Target, the Coenzyme Q-binding protein COQ10 START domain-containing protein from Streptomyces hundungensis: MARRLSSVELDFAESAPVRLTFTTRLAAAPGPVYRALAEEVADTPLWFPSVAAARPLDGGAGREVSLRGGVFFRETIMARDPGARYAYRIDETNAPCVKALLEDWRLRPASSGTAVRWTMAGEGPALFRLAMRAAGPGIGHSFKGAMRKLDRHLAGTRTP

Starting binder, a 74-residue minibinder: DDDDADDEIAALLALLVKLFEAFGGEVDPAAVAEAIDALRNGEPPPPFYIDYYDDDDDEVRLLFDEELRRRRRR

Predicted complex (target, then binder):
């Protein structure tokens, strides 16, 4: 059943009672990584296997995302800093037991490529906290796989 | 009561199935056991913050490390 979540602000990325952060490096530069995340939203399923479908809403001020398994999110974009940050709050979902959720992507240029940090910040009852704690390693594995696929996706070029 | 705890354990397992369907991969078996024990004993977990960084890439870890140092300071 779809539910409205609490309307949190960007500082929830640092203040949420549940926070999972995942970091890795991509060979691609920060600009292309940012554009894939923030602008090429409909292409997300090509590199993020957990995502079954994604589309921008309201000229990019929002998103709608469906995950494998049937969970969906309707989101408001909270930060759009090219090459540096893309963050969104989940406003509506059919995911059970969650009261608030925000995802925060941070990008930093590294000596080669891009350092990426993805934060899932949330609030919910004990069941939500226990489930997220138990699922963290699996989510992290999925993140690293998605980032490798994104890097391959961005490296792909037509043969001249 | 065992019936109440069993209902909560079933709810936890149902949530984990949804997360597995979405993300794949494995759940941490020790964390599942801790969660089940917490439900049986009526002890909800505290708020938590867990960083999953790439062990093989010190530069990436250090680029974001200022936040980690502040959170780990004693």
């Amino acid at each position: 059943m779809a539910r409205r979540l609490s309307s949190v602000e960007l500082d929830f990325a640092e203040s949420a009672p549940v926070r999972l952060t995942f970091t890795t490096r991509l060979a691609a530069a920060p600009g292309p990584v940012y554009r894939a995340l923030a602008e090429e939203v409909a292409d997300t399923p090509l590199w993020f296997p957990s995502v079954a479908a994604a589309r921008p809403l309201d000229g990019g001020a929002g998103r709608e995302v469906s995950l494998r398994g049937g969970v969906f999110f309707r989101e408001t974009i909270m930060a759009r800093d090219p090459g540096a940050r893309y963050a969104y709050r989940i406003d509506e979902t059919n995911a059970p037991c969650v009261k608030a959720l925000l995802e925060d992507w941070r990008l930093r240029p590294a000596s080669s490529g891009t350092a990426v940090r993805w934060t899932m910040a949330g609030e919910g009852p004990a069941l939500f906290r226990l489930a997220m704690r138990a699922a963290g390693p699996g989510i992290g594995h999925s993140f690293k796989g998605a980032m490798r696929k994104l890097d391959r996706h961005l490296a792909g070029t037509r043969t001249p | 009561d065992d019936d109440d705890a069993d209902d909560e354990i079933a709810a936890l397992l149902a949530l984990l199935v949804k997360l597995f369907e979405a993300f794949g991969g494995e759940v941490d078996p020790a964390a599942v056991a801790e969660a089940i024990d917490a439900l049986r004993n009526g002890e909800p977990p505290p708020p938590f913050y867990i960083d999953y960084y790439d062990d093989d890439d010190d530069e990436v870890r250090l680029l974001f490390d200022e936040e980690l140092r502040r959170r780990r300071r004693r």

The binder's first two helices lie against a largely nonpolar helical stretch of the target, from Ala126 to Ser142. Its single strand pairs with the target's backbone from Pro17 to Thr23, and its third helix rests on the target's sheet near Arg25, Arg108 and Arg117. All structures and effects here come from prediction, and no binding was measured.

Each candidate carries one or two binder mutations and is compared with the running best, initially the starting binder.

## Candidate 1: Phe64Tyr

Phe64, in the third helix, lies across target Thr23, Arg106, Arg108 and Ala115 to Arg117. The Phe64Tyr variant is expected to keep the affinity of the running best and is not adopted. Tyrosine holds no steady contact, while binder Asp54 gains a salt bridge to target Lys144. Either that compensates, or the ring matters less than its contacts suggest.

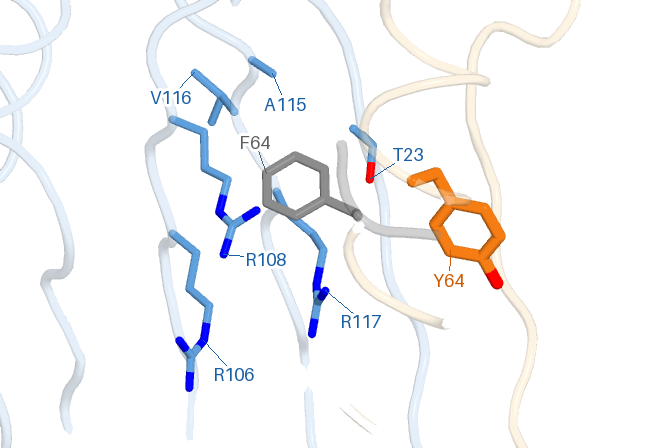
Phe64Tyr near target Thr23, Arg108 and Arg117, with the old side chain gray, the new one orange and target residues blue. Each close-up shows one of several predicted models, with close polar atoms joined by dashes; a bond that most other predictions lack is treated as absent in the text.

## Candidate 2: Leu39Arg

Leu39, in the second helix, touches target Leu127 and Leu130. Relative to the running best, Leu39Arg seems in the model to disfavor complex formation, so leucine stays. Arginine reaches only Leu127, and binder Leu15 loses its contact with that residue. A charged group probably suits this greasy patch poorly.

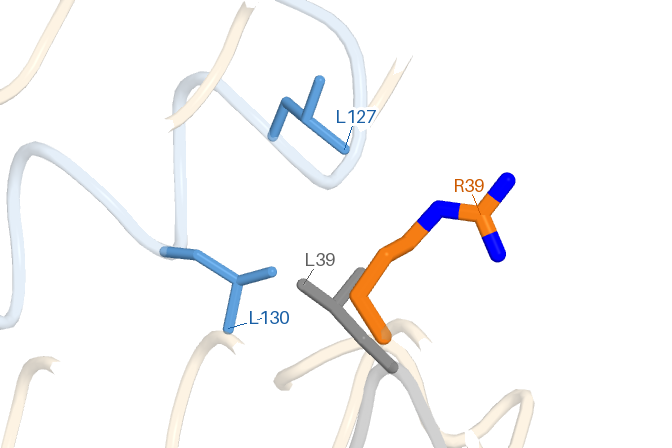
Leu39Arg beside target Leu127 and Leu130.

## Candidate 3: Glu26Pro

Glu26, in the loop after the first helix, contributes only a backbone hydrogen bond to target Gly138. The predicted effect of Glu26Pro is a probable improvement, and it becomes the running best. Proline keeps the bond and adds contacts with target Pro137, Gly138 and His141. Its ring likely supplies a nonpolar surface while stiffening the loop.

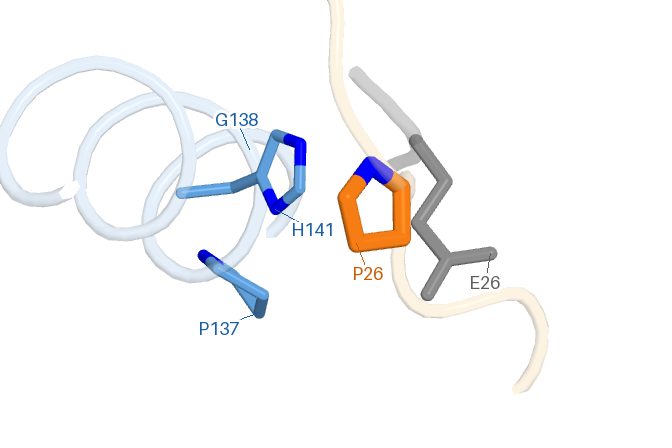
Glu26Pro beside target Pro137, Gly138 and His141.

## Candidate 4: Pro45Val and Tyr53Phe

These loop positions flank the binder's strand, with Pro45 touching target Leu130 and Tyr53 touching target Thr23. The pair outperforms the running best in predicted binding and is carried forward.

Val45 meets target Ala126, Arg129 and Leu130 and hydrogen-bonds to Arg129 through its backbone, while Phe53 only grazes Thr23. Valine may seat the loop better, but Pro45 makes these same contacts in the starting binder, and neither mutation is tested alone.

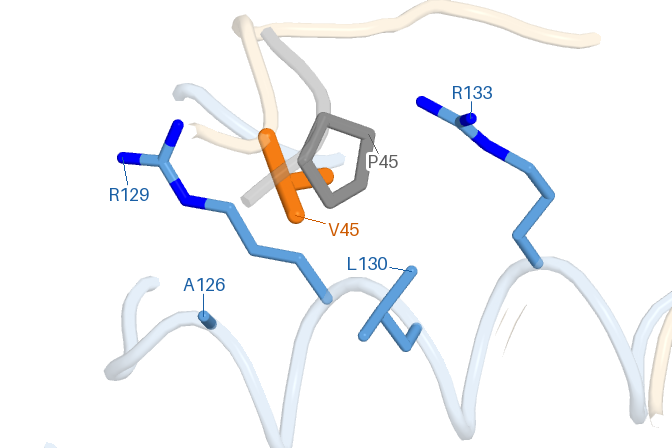
Pro45Val among target Ala126, Arg129, Leu130 and Arg133.

## Candidate 5: Asp51Ser

Asp51, in the strand, rests against target Thr21. Applied to this binder, Asp51Ser is predicted to be neutral for binding, and aspartate remains. Serine hydrogen-bonds to Thr21, so a small polar side chain appears sufficient, with no need for a charge.

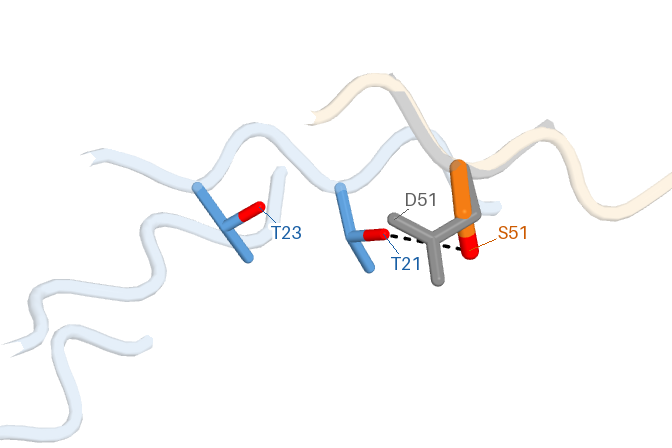
Asp51Ser near target Thr21 and Thr23.

## Candidate 6: Arg69Ala

Arg69, in the third helix, has no lasting contact with the target. The Arg69Ala variant should, by prediction, bind as well as the running best, which stays in place. Alanine makes no contact either, as fits a position outside the interface.

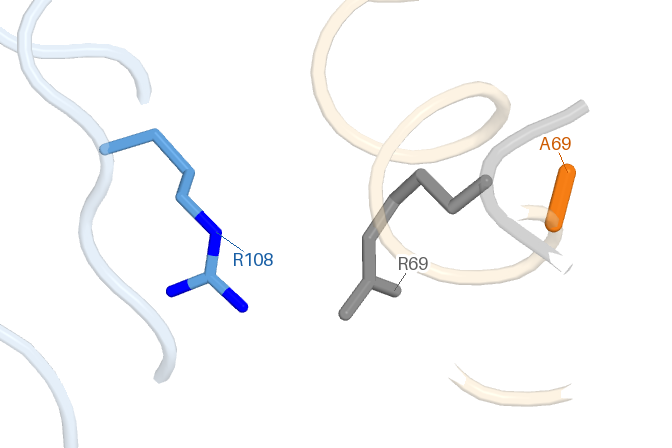
Arg69Ala with target Arg108.

## Candidate 7: Val45Glu and Phe64Asp

Val45 sits against target Ala126, Arg129 and Leu130, and Phe64 covers the target's sheet from Thr23 to Arg117. Relative to the running best, the modelled pair strongly disfavors complex formation and is dropped.

Each acid forms a salt bridge, Glu45 with target Arg129 and Asp64 with target Arg117. However, position 45 loses Leu130 and its backbone hydrogen bond, position 64 loses its other partners, and binder Glu59 parts from target Arg25. The new ion pairs apparently cannot repay these losses, though the cost cannot be divided between the mutations.

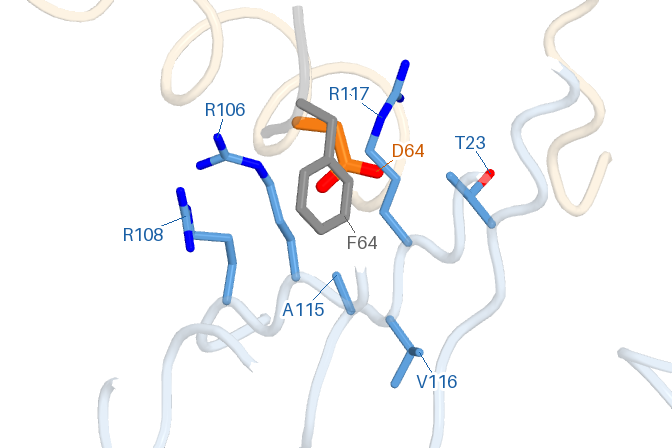
Phe64Asp near target Thr23, Arg106, Arg108 and Arg117.

## Candidate 8: Leu19Asp

Leu19, in the first helix, nestles against target Ala131 and Ala135. The prediction for Leu19Asp is a probable severe impairment, and it is discarded. Aspartate leaves both alanines and only brushes target Val71 and Pro96, while binder Ala22 loses its hydrogen bond to target Ser50. Burying a carboxylate is costly, and these alanines offer it no polar side chain as a partner.

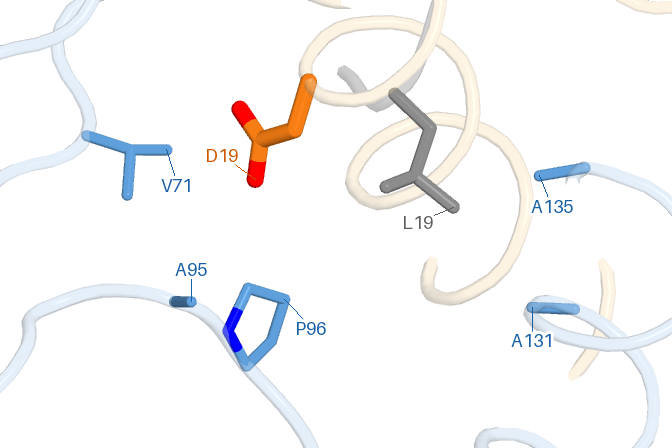
Leu19Asp among target Val71, Pro96, Ala131 and Ala135.

## Candidate 9: Leu63Val

Leu63, in the third helix, contacts target Arg108 and Ala110. In computed binding, Leu63Val matches the running best without replacing it. Valine keeps Arg108 and trades Ala110 for Ala115, suggesting that either nonpolar shape serves here.

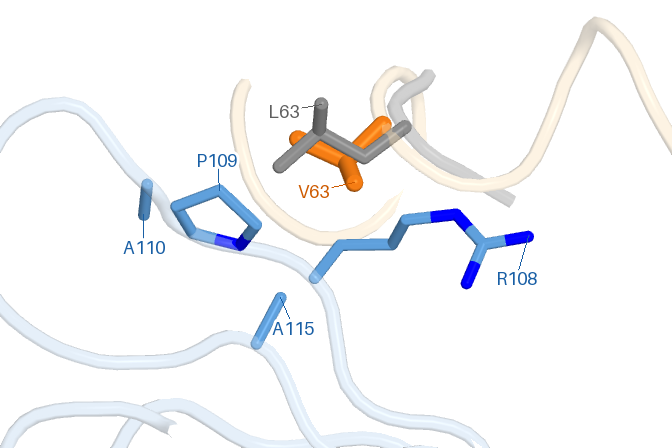
Leu63Val near target Arg108, Ala110 and Ala115.

## Candidate 10: Leu12Ile and Pro47Tyr

Leu12, in the first helix, meets target Leu127, Leu130 and Ala131, while Pro47, just before the strand, touches target Pro17. Together, the mutations are predicted to be highly detrimental to binding and are not kept.

Ile12 retains all its partners and Tyr47 adds target Arg129, although binder Leu39 loses target Leu130. The contacts hardly explain so large a drop. Isoleucine's branching may strain the helix, or the loop may need proline's rigidity.

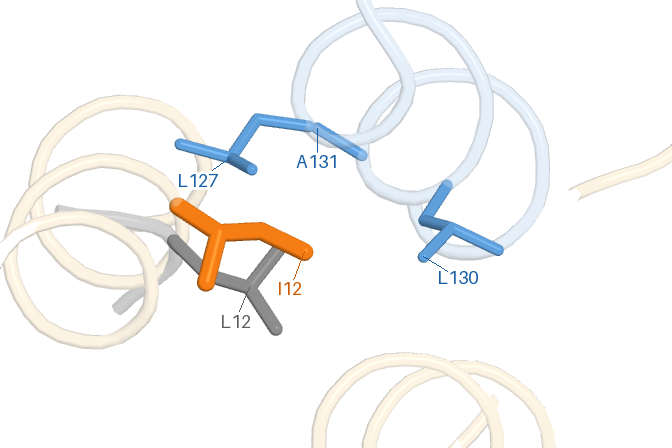
Leu12Ile against target Leu127, Leu130 and Ala131.

## Candidate 11: Ala31Glu and Ala38Ser

In the second helix, Ala31 touches target Ala134 and Ala38 touches target Leu130. This variant is expected to hold the affinity of the running best, so both alanines stay. The contacts survive, and Glu31 adds a salt bridge to target Arg133. That bridge may be too exposed to water to count for much, or serine may offset it.

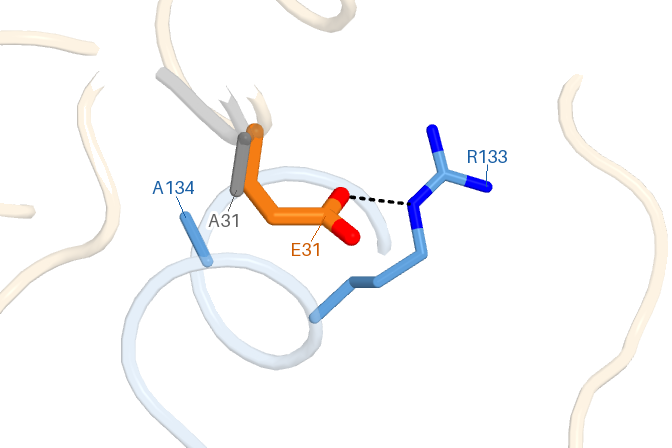
Ala31Glu beside target Arg133 and Ala134.

## Candidate 12: Tyr52Arg and Glu66Asp

Tyr52 ends the strand, forming backbone hydrogen bonds with target Thr21 and Thr23 and laying its ring against target Phe22, Gly136 and Pro137. Glu66, in the third helix, has no steady partner. Compared with the running best, the pair seems in the model to hinder complex formation and is set aside.

Arg52 loses the backbone bonds and ring contacts, keeping only a glancing touch on Thr21, while Asp66 remains unengaged. Position 52 is the likelier cause, though it is not isolated.

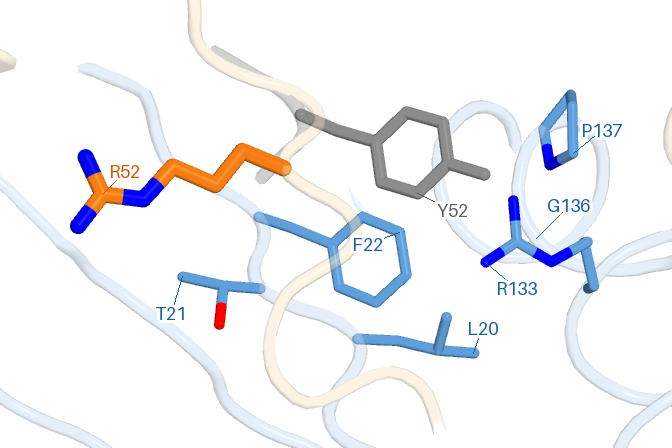
Tyr52Arg near target Thr21, Phe22, Gly136 and Pro137.

## Candidate 13: Leu39Phe

In the running best, Leu39 leans on target Leu130. For Leu39Phe, the computed outcome is a probable large impairment, and leucine is retained. Phenylalanine still touches Leu130, but binder Leu12 loses it, and binder Pro26 loses target Pro137 and its bond to Gly138. Taken with the arginine result, this suggests a space that fits leucine and resists larger side chains, even nonpolar ones.

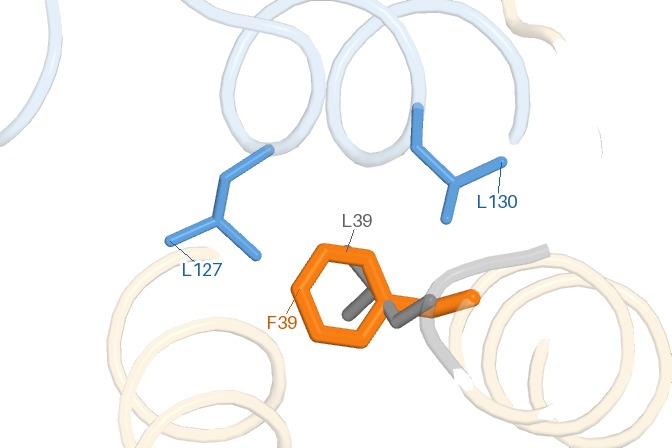
Leu39Phe beside target Leu127 and Leu130.

## Candidate 14: Ala11Ser and Glu66Met

Ala11, in the first helix, skims target Leu127, and Glu66 has no stable target contact. The pair ties with the running best in predicted binding and is not taken forward. Ser11 sits more firmly against Leu127, Met66 finds no partner, and binder Pro26 loses its bond to target Gly138. Both mutated positions look peripheral.

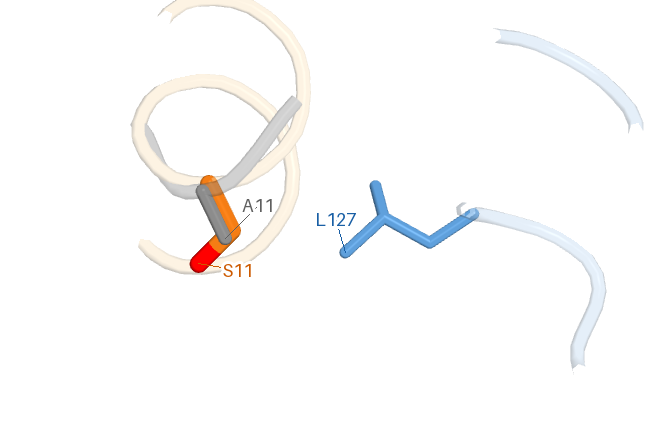
Ala11Ser beside target Leu127.

## Candidate 15: Ala31Met

Ala31 reaches only target Ala134. In this binder, Ala31Met is predicted to have no net effect on binding, leaving the running best unchanged. Methionine adds contact with target Arg133, while binder Pro26's bond to target Gly138 disappears. As with glutamate, there seems to be room for a long side chain but little reward.

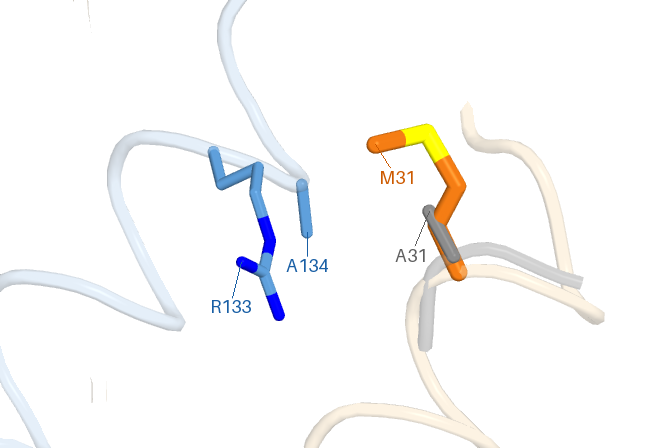
Ala31Met beside target Arg133 and Ala134.

## Candidate 16: Glu8Pro and Ala22Gly

Both positions lie in the first helix. Glu8 grazes target Leu127, while Ala22 touches target Leu67 and hydrogen-bonds through its backbone to target Ser50. The variant is expected to lose affinity and is not adopted.

Pro8 stays marginal, Gly22 loses the hydrogen bond and firm contact, and binder Pro26 loosens from the target. Proline and glycine both tend to destabilize helices, so either could be responsible.

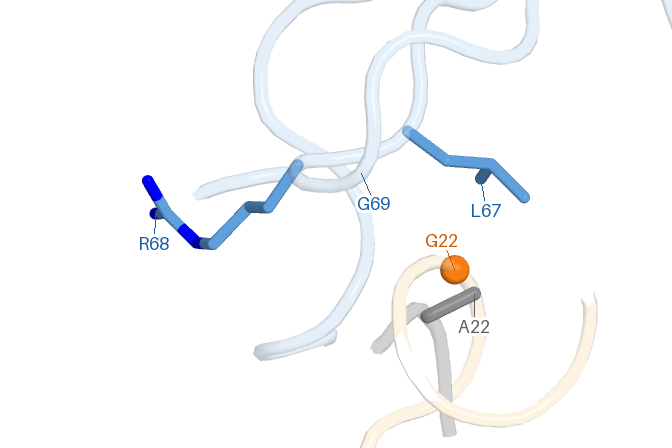
Ala22Gly near target Leu67, Arg68 and Gly69.

## Candidate 17: Phe48Val

Phe48 begins the strand, pairing its backbone with target Pro17 and Arg19 and contacting target Val18, Arg129, Met132 and Arg133. Relative to the running best, Phe48Val seems in the model to favor complex formation, and it takes over that role.

Valine keeps everything except Met132. Elsewhere, binder Leu15 gains target Phe128 and binder Tyr49 gains target Pro17. Valine's β-branched shape suits strands, and its smaller size may let the binder settle closer.

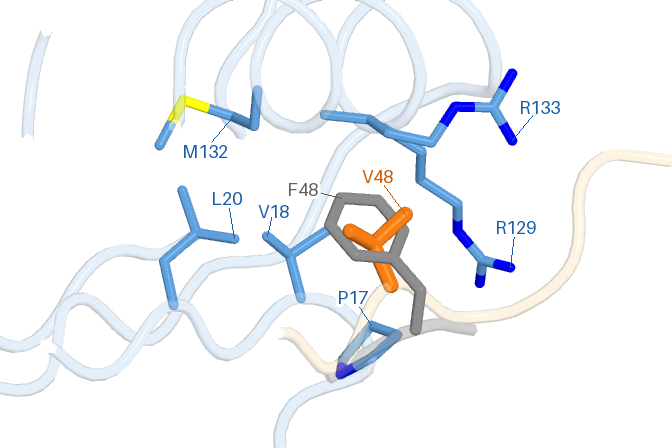
Phe48Val among target Pro17, Val18, Arg129, Met132 and Arg133.

## Candidate 18: Leu15Phe and Pro47Ser

Leu15, in the first helix, fits among target Pro96, Phe128 and Ala131, and Pro47 rests on target Pro17. The predicted effect of the pair is a probable impairment, so the running best stands.

Both new residues keep the same partners, and the contacts leave the loss unexplained. Phenylalanine may crowd its site, or serine may loosen the loop. Both candidates that replace Pro47 fare worse, but each carries a second mutation.

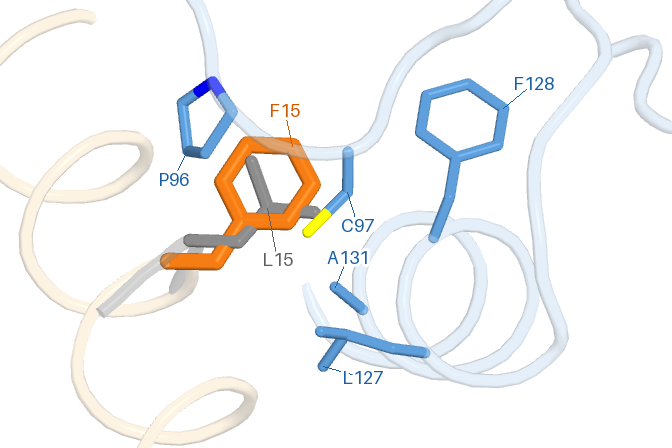
Leu15Phe among target Pro96, Phe128 and Ala131.

## What this target wants from a binder

The best design carries Glu26Pro, Pro45Val, Phe48Val and Tyr53Phe, and is predicted to bind far better than the starting binder, with a confidently modelled interface.

Final binder: DDDDADDEIAALLALLVKLFEAFGGPVDPAAVAEAIDALRNGEPVPPVYIDYFDDDDDEVRLLFDEELRRRRRR

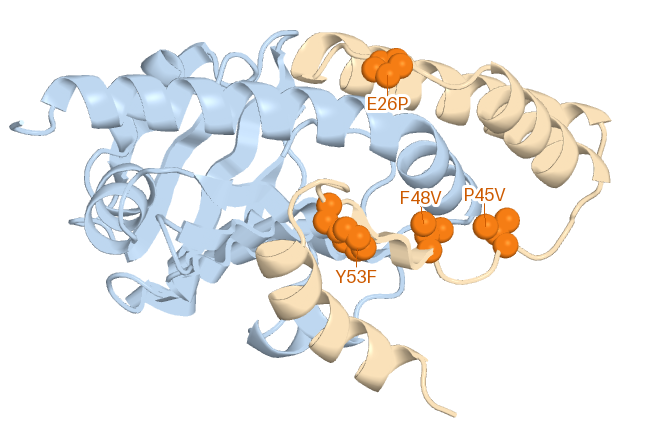
The final complex, with the target pale blue, the binder pale orange and side chains that differ from the start as orange spheres.

Against the target's helical face from Leu127 to Ala135, the predictions favor nonpolar side chains of moderate size, supplied by binder leucines 12, 15, 19 and 39. The evidence is clearest at 19, where aspartate is very costly, and at 39, where both arginine and phenylalanine fall short. They also favor proline at binder position 26, against target Pro137 to His141.

Along the target's strand from Pro17 to Thr23, they favor intact backbone pairing with binder residues 48 to 52, a compact valine at 48 and probably an aromatic ring at 52. Val45 and Phe53 are supported as a pair. Keeping binder Ala22, Pro47 and a ring at 64 is prudent, though that rests on paired mutations. Binder positions 11, 31, 38, 51, 63, 66 and 69 appear to tolerate modest changes without gain.

The predictions argue against putting charge on the nonpolar patch, enlarging snugly fitted leucines, placing helix breakers in the first helix, and giving up nonpolar contact for salt bridges to the target's arginines.